User: The target is a kinesin light chain from Petrosaviidae, possibly just one domain: MSKDPKDQSVLMLHLAVTLYHLRQDEEAEKLALEVVQVREESFGKKSLPVGEALDCLVSIQTRLEREDSGILANLKRILSIQEELGCRNEEILTTLKKLLFYVNKMGLKDEKPALQRRLHYLKTRLKQRIPV

The starting design is an antibody Fv: VH: QVQLQQSDAELVKPGASVKISCKASGYTSTNNDIHWAKQKPEQGLEWIGYIDLDSGDTKYNEKFKGKATLTADKSSSTAYMQLNSLTSEDSAVYFCKRFEDDHWGQGTTLTVSS VL: DIQMTQSPASLSVSVGETVTITCRASENIFNQVAWYQQKQGKSPQLLVYAARYLIDGVPSRFSGSGSGTQYSLKINSLQSEDFGSYYCQHEYKYPYTFGGGTRLEIK

Predicted structure:
Amino acid sequence: MSKDPKDQSVLMLHLAVTLYHLRQDEEAEKLALEVVQVREESFGKKSLPVGEALDCLVSIQTRLEREDSGILANLKRILSIQEELGCRNEEILTTLKKLLFYVNKMGLKDEKPALQRRLHYLKTRLKQRIPV
Amino acid sequence: QVQLQQSDAELVKPGASVKISCKASGYTSTNNDIHWAKQKPEQGLEWIGYIDLDSGDTKYNEKFKGKATLTADKSSSTAYMQLNSLTSEDSAVYFCKRFEDDHWGQGTTLTVSS
Amino acid sequence: DIQMTQSPASLSVSVGETVTITCRASENIFNQVAWYQQKQGKSPQLLVYAARYLIDGVPSRFSGSGSGTQYSLKINSLQSEDFGSYYCQHEYKYPYTFGGGTRLEIK
């Protein structure tokens, strides 16, 4: 009885990842969008399962060269989830680097300094976690 | 090590102008935005604006447009703030800081009196 | 412009007490809040960035929290060296406005 939307969304995400690796990106995007919606309804919009699905969607949309503004919005959602739920600093760093890339690409000068400041402090904390 | 050294305290008459300096020294970061803030005696902080020390790009709080002018001398790594048409309302301590890593200058006290 | 409403404006408390200072933003600032401590006659010093992350060297009795429009700085087990003024500042979009400040006095 695997009719639970939560369990079904796991299988759907695996399929989206598989389609992405098979270079069937349009089909992967459609499925990843559905996974995001199902997980929002099942786990809440600010949940780790939603963040995982959004990260997959961002990878697909980046390769499809979707609108930069849409990808940026999804990255901001991922960051918000990671910070609210206390994800590891390495994961947050990865998201911040992706955000900075798109902010630079889009010429959003007013958003860049705050991201650089966050990145500066996060890099410092990560170096302290792995002393030589 | 980054250090920000501000110019000495100023005592000036109403209607005059003053130019406060903020010299950055030490290791250069990827972002050299110098922010300026005003603090009147026993009052809070007000954000004035910033200047990018490398490009000269500026942004101002609308409240301070016409009052403050931010400039930079890249060769000396110095930011300047000129304050015009001074009144007693301009008496305050003025701070500069490098935004990215939060290094502050020591503050410059401006006293405007007749 | 984004307004930052900070409260209380002043507070007189004893060593060992717990203090909470709040800032309300007039719109969502997406956790882009910094908290500063300023000792009498000194420049401000950053305590917390991005609403909740302590700067290295800041005692663990300090903590930042909040999201959306509501943010707080909490000081557990207040020490005598904690007196001074505290300010929030948003870093979401220009102008980067400060809260009105909180003067913390030790009884």
């Amino acid at each position: 009885m695997s009719k639970d939307p939560k369990d079904q969304s796991v299988l759907m995400l695996h399929l989206a990842v598989t389609l992405y690796h098979l270079r069937q990106d349009e089909e992967a995007e459609k499925l990843a969008l559905e996974v995001v919606q199902v997980r929002e309804e099942s786990f809440g919009k600010k949940s780790l399962p939603v963040g995982e699905a959004l990260d997959c969607l961002v990878s697909i949309q980046t390769r499809l060269e979707r609108e930069d503004s849409g990808i940026l919005a999804n990255l901001k959602r991922i960051l918000s989830i990671q910070e609210e739920l206390g994800c590891r600093n390495e994961e947050i760093l990865t998201t911040l680097k992706k955000l900075l890339f798109y902010v630079n690409k889009m010429g959003l000068k007013d958003e860049k300094p705050a991201l650089q400041r966050r990145l500066h402090y996060l890099k410092t904390r990560l170096k302290q976690r792995i002393p030589v | 090590q980054v250090q920000l050294q501000q110019s000495d305290a100023e005592l000036v008459k109403p209607g005059a102008s003053v130019k406060i300096s903020c010299k950055a020294s030490g290791y250069t970061s990827t972002n050299n935005d110098i922010h300026w803030a005003k603090q009147k005696p026993e009052q809070g902080l007000e954000w004035i604006g910033y200047i990018d020390l490398d490009s000269g790009d500026t942004k101002y709080n609308e409240k301070f447009k016409g009052k403050a002018t931010l400039t930079a001398d890249k060769s000396s790594s110095t930011a300047y703030m000129q304050l015009n048409s001074l009144t007693s309302e301009d008496s305050a301590v003025y701070f500069c800081k490098r935004f990215e890593d939060d290094h502050w200058g020591q503050g410059t006290t401006l006293t405007v009196s007749s | 412009d984004i307004q930052m409403t900070q409260s209380p404006a002043s507070l007189s408390v004893s060593v060992g007490e717990t203090v909470t200072i709040t800032c309300r933003a007039s719109e969502n600032i997406f956790n882009q809040v910094a908290w500063y401590q300023q000792k009498q006659g000194k420049s401000p010093q950053l305590l917390v960035y991005a609403a909740r992350y302590l700067i290295d060297g800041v005692p663990s009795r300090f903590s930042g929290s909040g999201s959306g429009t509501q943010y707080s700085l909490k000081i557990n087990s207040l020490q005598s060296e904690d007196f001074g003024s505290y300010y929030c500042q948003h870093e979401y979009k220009y102008p980067y406005t400060f809260g009105g400040g909180t003067r913390l006095e030790i009884k």

How does it sit?

Model: All structures and binding outcomes here come from computation, not measurement. Numbering runs sequentially along each chain. HC and LC mark the antibody's heavy and light chains, and unprefixed residues are the target's.

The Fv sits on a helical stretch from Asp110 to Tyr121. HC Phe99 lies against Pro113, Ala114 and Arg117, while HC Asp102 and LC Glu91 form salt bridges with Arg117. LC Leu46, LC Tyr49 and LC Ile55 gather around Tyr121, and HC Lys59 and LC Tyr94 meet Asp110. This design is the first template, the best so far, against which a round is judged.

User: What does HC Glu100Asn do?

Model: The glutamate only grazes Gln116, Arg117, His120 and Tyr121. The variant scores level with the template, which stays. It has no reliable pose, so its contacts cannot be read.

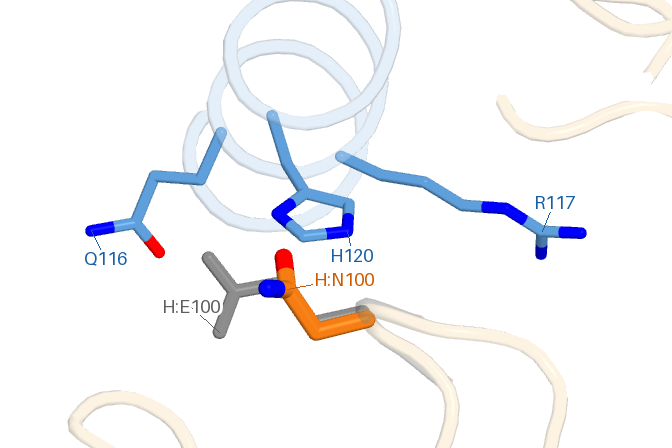
HC Glu100Asn near Gln116, Arg117 and His120, with the old side chain gray, the new one orange and target residues blue. Only one of the repeated predictions is pictured each time, with dashes for its possible hydrogen bonds; the text follows the consensus of the predictions, so the two can differ.

User: And HC Phe99Lys/LC Glu91Ala?

Model: HC Phe99 covers Pro113, Ala114 and Arg117, its backbone hydrogen-bonding to Arg117, the salt-bridge partner of LC Glu91. The pair is less likely to bind, by the model, and yields no trustworthy pose. Adding a positive charge and removing a negative one probably suits Arg117 poorly, though neither change is tested alone.

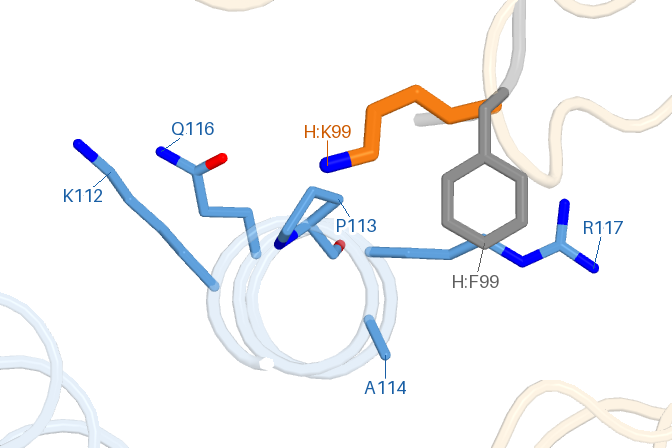
HC Phe99Lys laid onto the template's pose, near Pro113, Ala114 and Arg117.

User: What about HC Asp57Glu?

Model: The aspartate has no stable contact. Predicted affinity is essentially unchanged, so the template stays. The longer glutamate just brushes Lys109, and new contacts elsewhere, LC Ala50 with Arg118 and LC Arg52 with Glu84, bring no evident benefit.

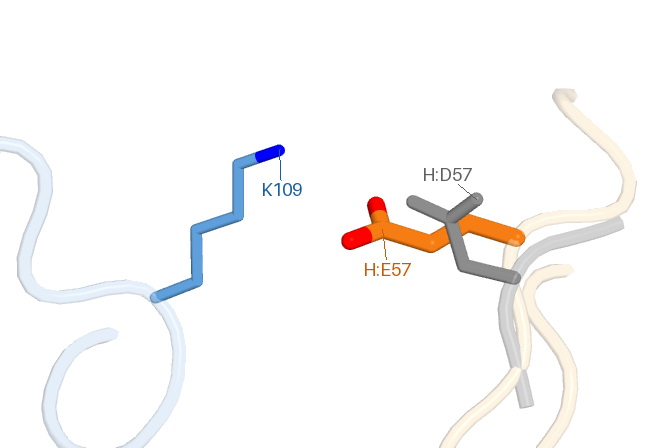
HC Asp57Glu beside Lys109.

User: How does LC Phe30Trp fare?

Model: This phenylalanine, in the first LC loop, has no lasting hold on the target. Predicted affinity increases sharply, and the variant becomes the template. Tryptophan rests against Lys76, Arg77 and Ser80, a second helical patch. Nearby, LC Asn31 gains a hydrogen bond to Glu84, LC Gln32 gains one to Arg118, and LC Ala50 settles against Arg118. The broader ring likely reaches the long lysine and arginine side chains and steadies the loop.

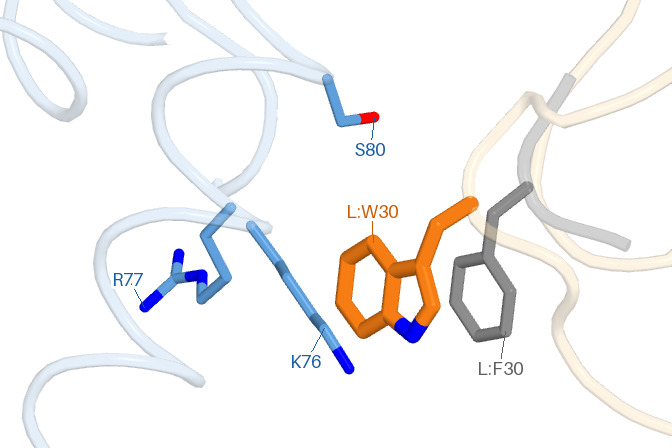
LC Phe30Trp with Lys76, Arg77 and Ser80.

User: And LC Trp30Asp?

Model: This replaces the ring lying on Lys76, Arg77 and Ser80. It scores below the template, so tryptophan stays. Aspartate finds no steady partner, and hydrogen bonds from LC Gln32 to Arg118, LC Ser67 to Lys46 and LC Tyr92 to Lys76 disappear. Although the patch is basic, it seems to favor a broad surface over a short acid.

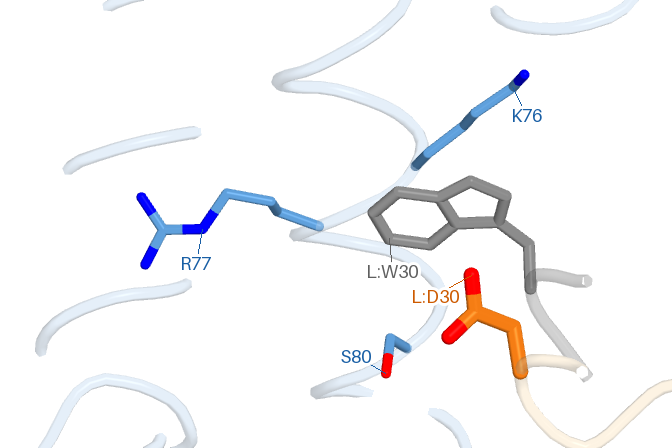
LC Trp30Asp with Lys76, Arg77 and Ser80.

User: What happens with LC Lys93Arg?

Model: The lysine, in the third LC loop, leans on Glu111. By the model, the variant is more likely to bind, and it becomes the template. Arginine lies against Asp110 and Glu111 and forms a salt bridge with Glu111, which apparently outweighs its closeness to the positive Lys76. Elsewhere, LC Tyr53 gains a hydrogen bond to Glu83, and LC Tyr36 loses one to Arg117.

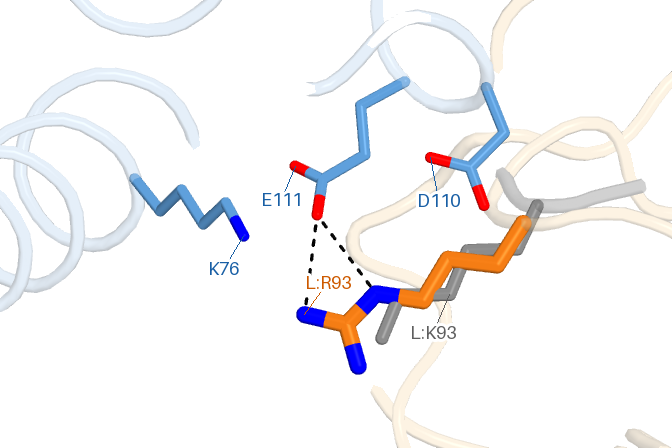
LC Lys93Arg among Lys76, Asp110 and Glu111.

User: LC Tyr96Phe?

Model: The tyrosine hydrogen-bonds to the backbone of Asp110. Predicted affinity decreases, and tyrosine is kept. Phenylalanine hardly reaches Asp110, and LC Tyr53 loses its bond to Glu83. The missing hydroxyl is the likely cause, and regained links from HC Lys59 to Asp110 and LC Tyr36 to Arg117 do not compensate.

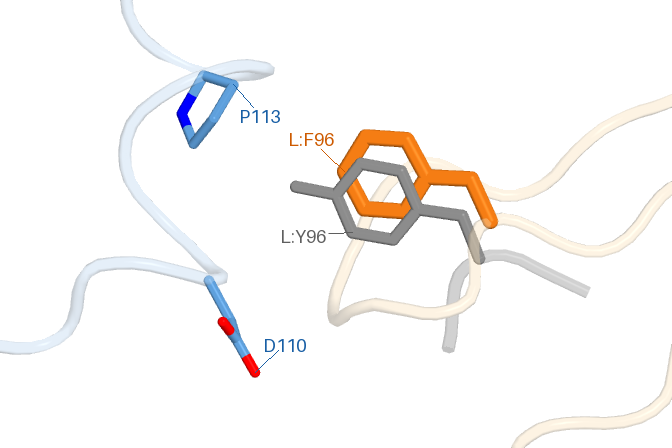
LC Tyr96Phe near Asp110 and Pro113.

User: What of HC Phe99Trp/LC Glu91Lys?

Model: Both old residues still contact Arg117, with HC Phe99 also covering Pro113 and Ala114. The pair scores far below the template and is dropped. No dependable pose emerges. Lysine may repel Arg117 and tryptophan may crowd the helix, but their effects cannot be separated.

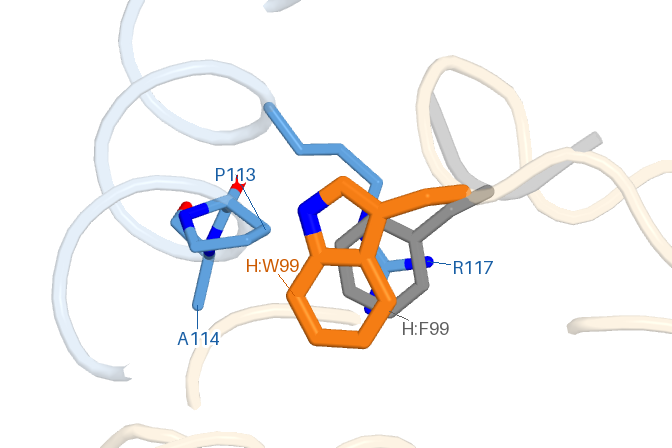
HC Phe99Trp laid onto the template's pose, near Pro113, Ala114 and Arg117.

User: And LC Arg93Gly?

Model: The arginine touches Asp110 and pairs with Glu111, close to Lys76. Predicted affinity decreases steeply, so arginine stays. Glycine keeps only a faint touch on Asp110, and the LC Tyr53 bond to Glu83 goes too. This acidic spot appears to reward a long, positive side chain, and glycine may also loosen the loop.

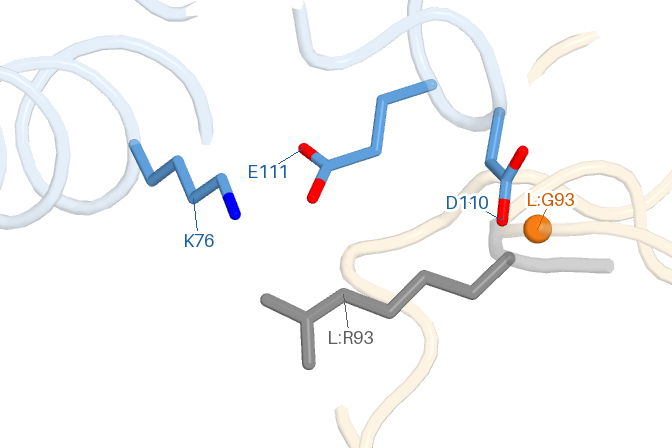
LC Arg93Gly with Lys76, Asp110 and Glu111.

User: How about LC Tyr96Glu?

Model: This again replaces the tyrosine bonded to the Asp110 backbone. The model makes the variant much less likely to bind, and it is set aside. Its pose is uncertain. Glutamate lacks both ring and hydroxyl and would bring negative charge near Asp110, which may explain a larger drop than with phenylalanine.

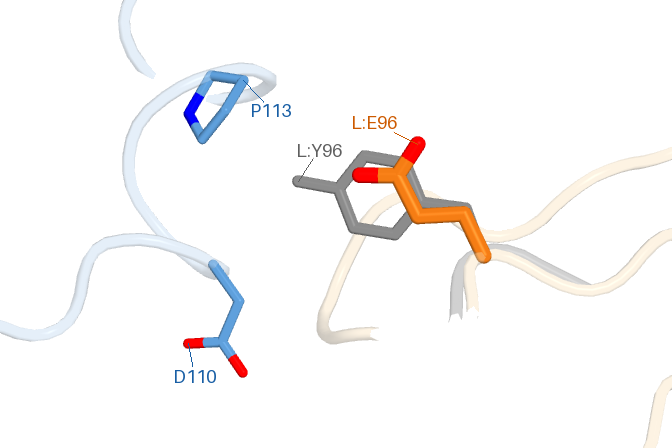
LC Tyr96Glu laid onto the template's pose, near Asp110 and Pro113.

User: What does LC Asn31Ala/LC Tyr49Phe do?

Model: LC Asn31 hydrogen-bonds to Glu84, and the framework residue LC Tyr49 rests on Arg118 and Tyr121. The pair scores above the template and takes its place. Alanine only skims Arg118, while phenylalanine adds Arg117 to its contacts. LC Gln32 now meets Leu115, and LC Tyr53 lies against Arg118 and Tyr121. HC Asn31 loses its bond to Gln116, and LC Ile55 leaves Tyr121. Closer packing along the helix may explain the gain, but neither change can be credited alone.

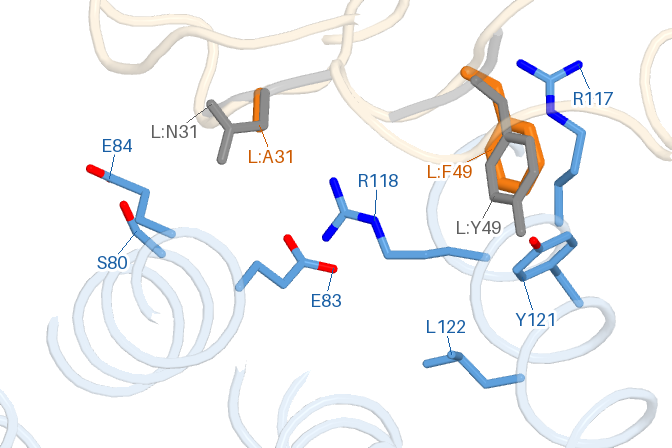
LC Asn31Ala/LC Tyr49Phe with Glu84, Arg117, Arg118 and Tyr121.

User: And LC Leu54Phe?

Model: The leucine makes only glancing contact with Tyr121 and Arg125. Predicted affinity holds steady, as does the template. Phenylalanine is just as peripheral, so its bulk probably has little to press against. LC Gln32 slips off Leu115 at no clear cost.

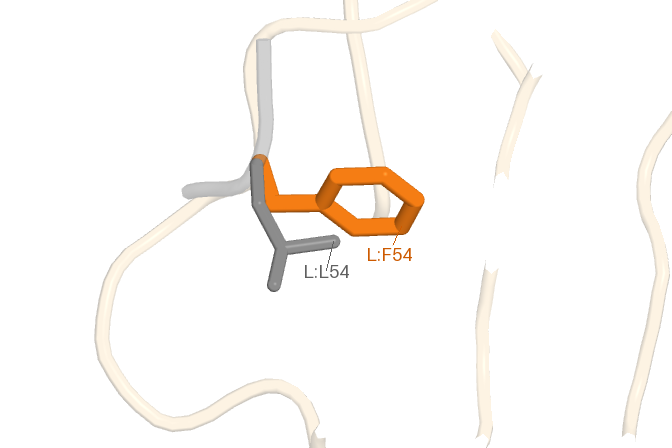
LC Leu54Phe, with no target residue close enough to draw.

User: What about HC Asp33Ile/LC Tyr92His?

Model: HC Asp33 scarcely touches Pro113, while LC Tyr92 hydrogen-bonds to Lys76 and lies on Glu111. This variant is less likely to bind, by the model, and is not kept. Isoleucine makes no stable contact. Histidine stays on Glu111 but misses Lys76, and LC Arg93 loses its salt bridge. Those losses could explain the result, though the HC change may contribute.

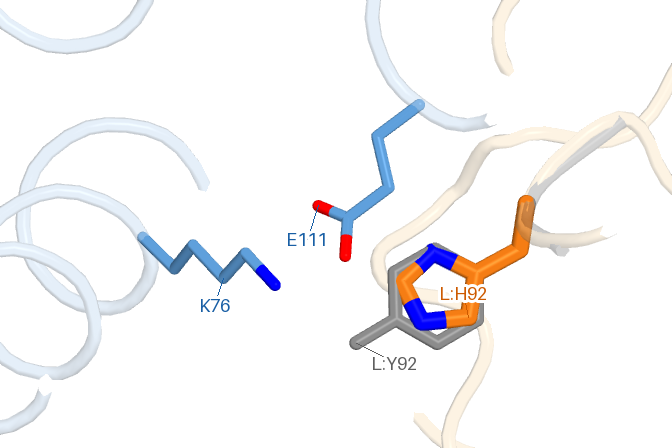
LC Tyr92His with Lys76 and Glu111.

User: LC Gln32Ile?

Model: The glutamine touches Leu115 and hydrogen-bonds to Arg118. The variant scores below the template, so glutamine remains. Isoleucine only brushes Ala114 and Arg118, probably because its branched, nonpolar side chain has less reach and cannot hydrogen-bond.

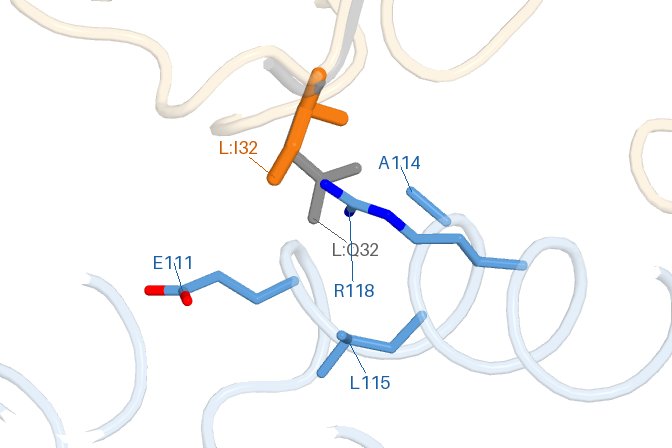
LC Gln32Ile among Glu111, Ala114, Leu115 and Arg118.

User: How does LC Trp30Gln/LC Ala50Tyr fare?

Model: LC Trp30 covers Lys76, Arg77 and Ser80, and LC Ala50 sits against Arg118. Predicted affinity decreases greatly, and the pair is discarded. The pose shifts, with HC contacts forming at Gln116, His120 and Tyr121. Glutamine finds no firm contact. Tyrosine touches Glu83 and hydrogen-bonds to Arg118, but LC Gln32 and LC Tyr53 lose their hold on that arginine. Losing tryptophan probably hurts, as it does with aspartate, and the bulky tyrosine may displace its neighbors.

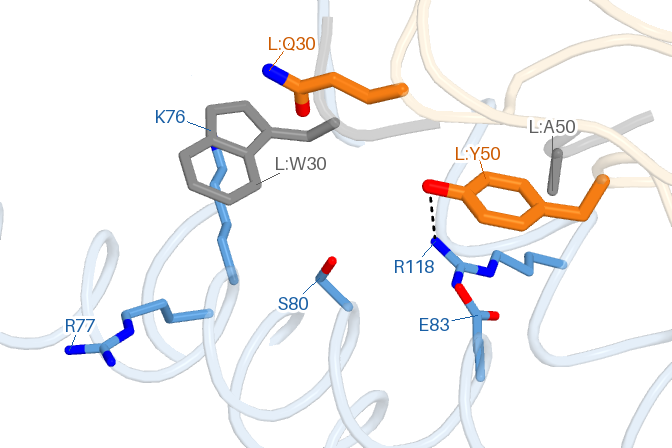
LC Trp30Gln/LC Ala50Tyr with Lys76, Arg77, Ser80, Glu83 and Arg118.

User: And LC Gln32Tyr?

Model: Again the old residue is the glutamine touching Leu115 and Arg118. The variant scores about even with the template, which stays. Tyrosine lies against Glu111 and Ala114 and hydrogen-bonds to Glu111. Unlike isoleucine, it seems to trade one polar anchor for another.

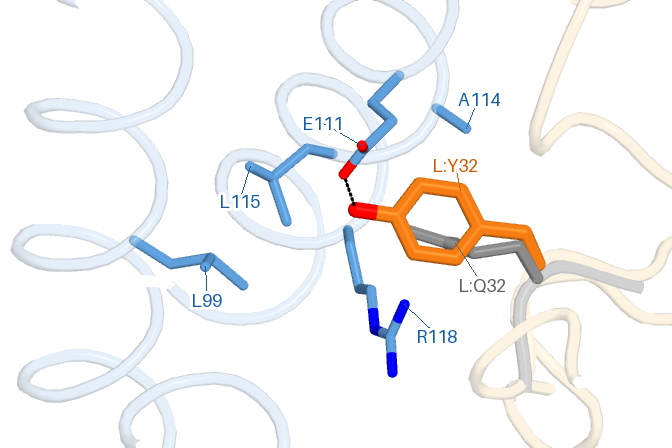
LC Gln32Tyr among Glu111, Ala114, Leu115 and Arg118.

User: What does LC Tyr92Trp do?

Model: The tyrosine bonds to Lys76 and rests on Glu111. By the model, the variant is far less likely to bind, so tyrosine stays. Tryptophan touches both residues but, like histidine, lacks the hydrogen bond. LC Phe49 loses Arg117, and LC Tyr53 loses Arg118 and Tyr121, despite new contacts elsewhere with Asp110, Tyr121 and Gln128. The larger ring may unsettle the packing along the helix.

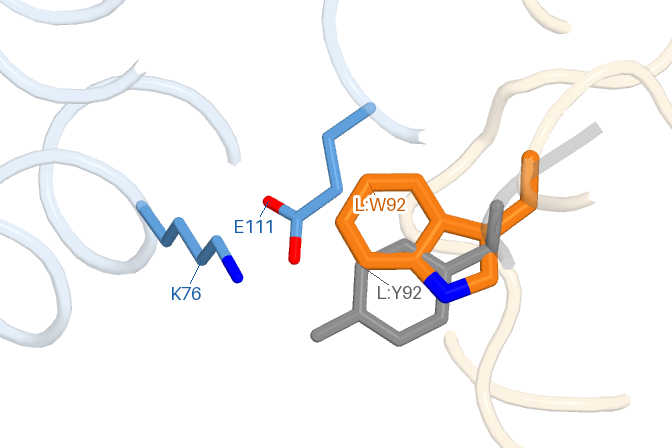
LC Tyr92Trp with Lys76 and Glu111.

User: Which design comes out best?

Model: The one carrying LC Phe30Trp/LC Asn31Ala/LC Tyr49Phe/LC Lys93Arg. It scores far above the start, with a confidently predicted interface.

Its sequence is: VH: QVQLQQSDAELVKPGASVKISCKASGYTSTNNDIHWAKQKPEQGLEWIGYIDLDSGDTKYNEKFKGKATLTADKSSSTAYMQLNSLTSEDSAVYFCKRFEDDHWGQGTTLTVSS VL: DIQMTQSPASLSVSVGETVTITCRASENIWAQVAWYQQKQGKSPQLLVFAARYLIDGVPSRFSGSGSGTQYSLKINSLQSEDFGSYYCQHEYRYPYTFGGGTRLEIK

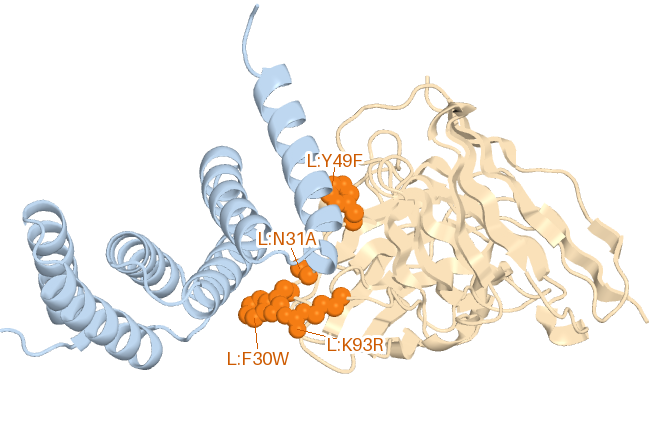
The final complex, with the target pale blue, the binder pale orange and side chains that differ from the start as orange spheres.

User: So what does this target want from a binder?

Model: The predictions favor a binder spanning two helical patches, mostly through the LC. On the first, they favor tryptophan at LC 30 over Lys76, Arg77 and Ser80, with tyrosine at LC 92 bonding to Lys76. On the second, they favor arginine at LC 93 for Glu111, tyrosine at LC 96 for the Asp110 backbone, and a hydrogen-bonding glutamine or tyrosine at LC 32.

Around Arg117, Arg118 and Tyr121, the best design places the rings of HC Phe99, LC Phe49 and LC Tyr53, a small LC Ala50 and an acidic LC Glu91, alongside LC Ala31. The evidence there comes from contacts and paired changes, so individual roles are less certain.

The predictions argue against giving up the LC 30 tryptophan, stripping the LC 93 side chain, making LC 32 nonpolar, replacing the tyrosines at LC 92 or LC 96, or changing HC Phe99 and LC Glu91 together. The changes tried at HC 57, HC 100 and LC 54 make little predicted difference.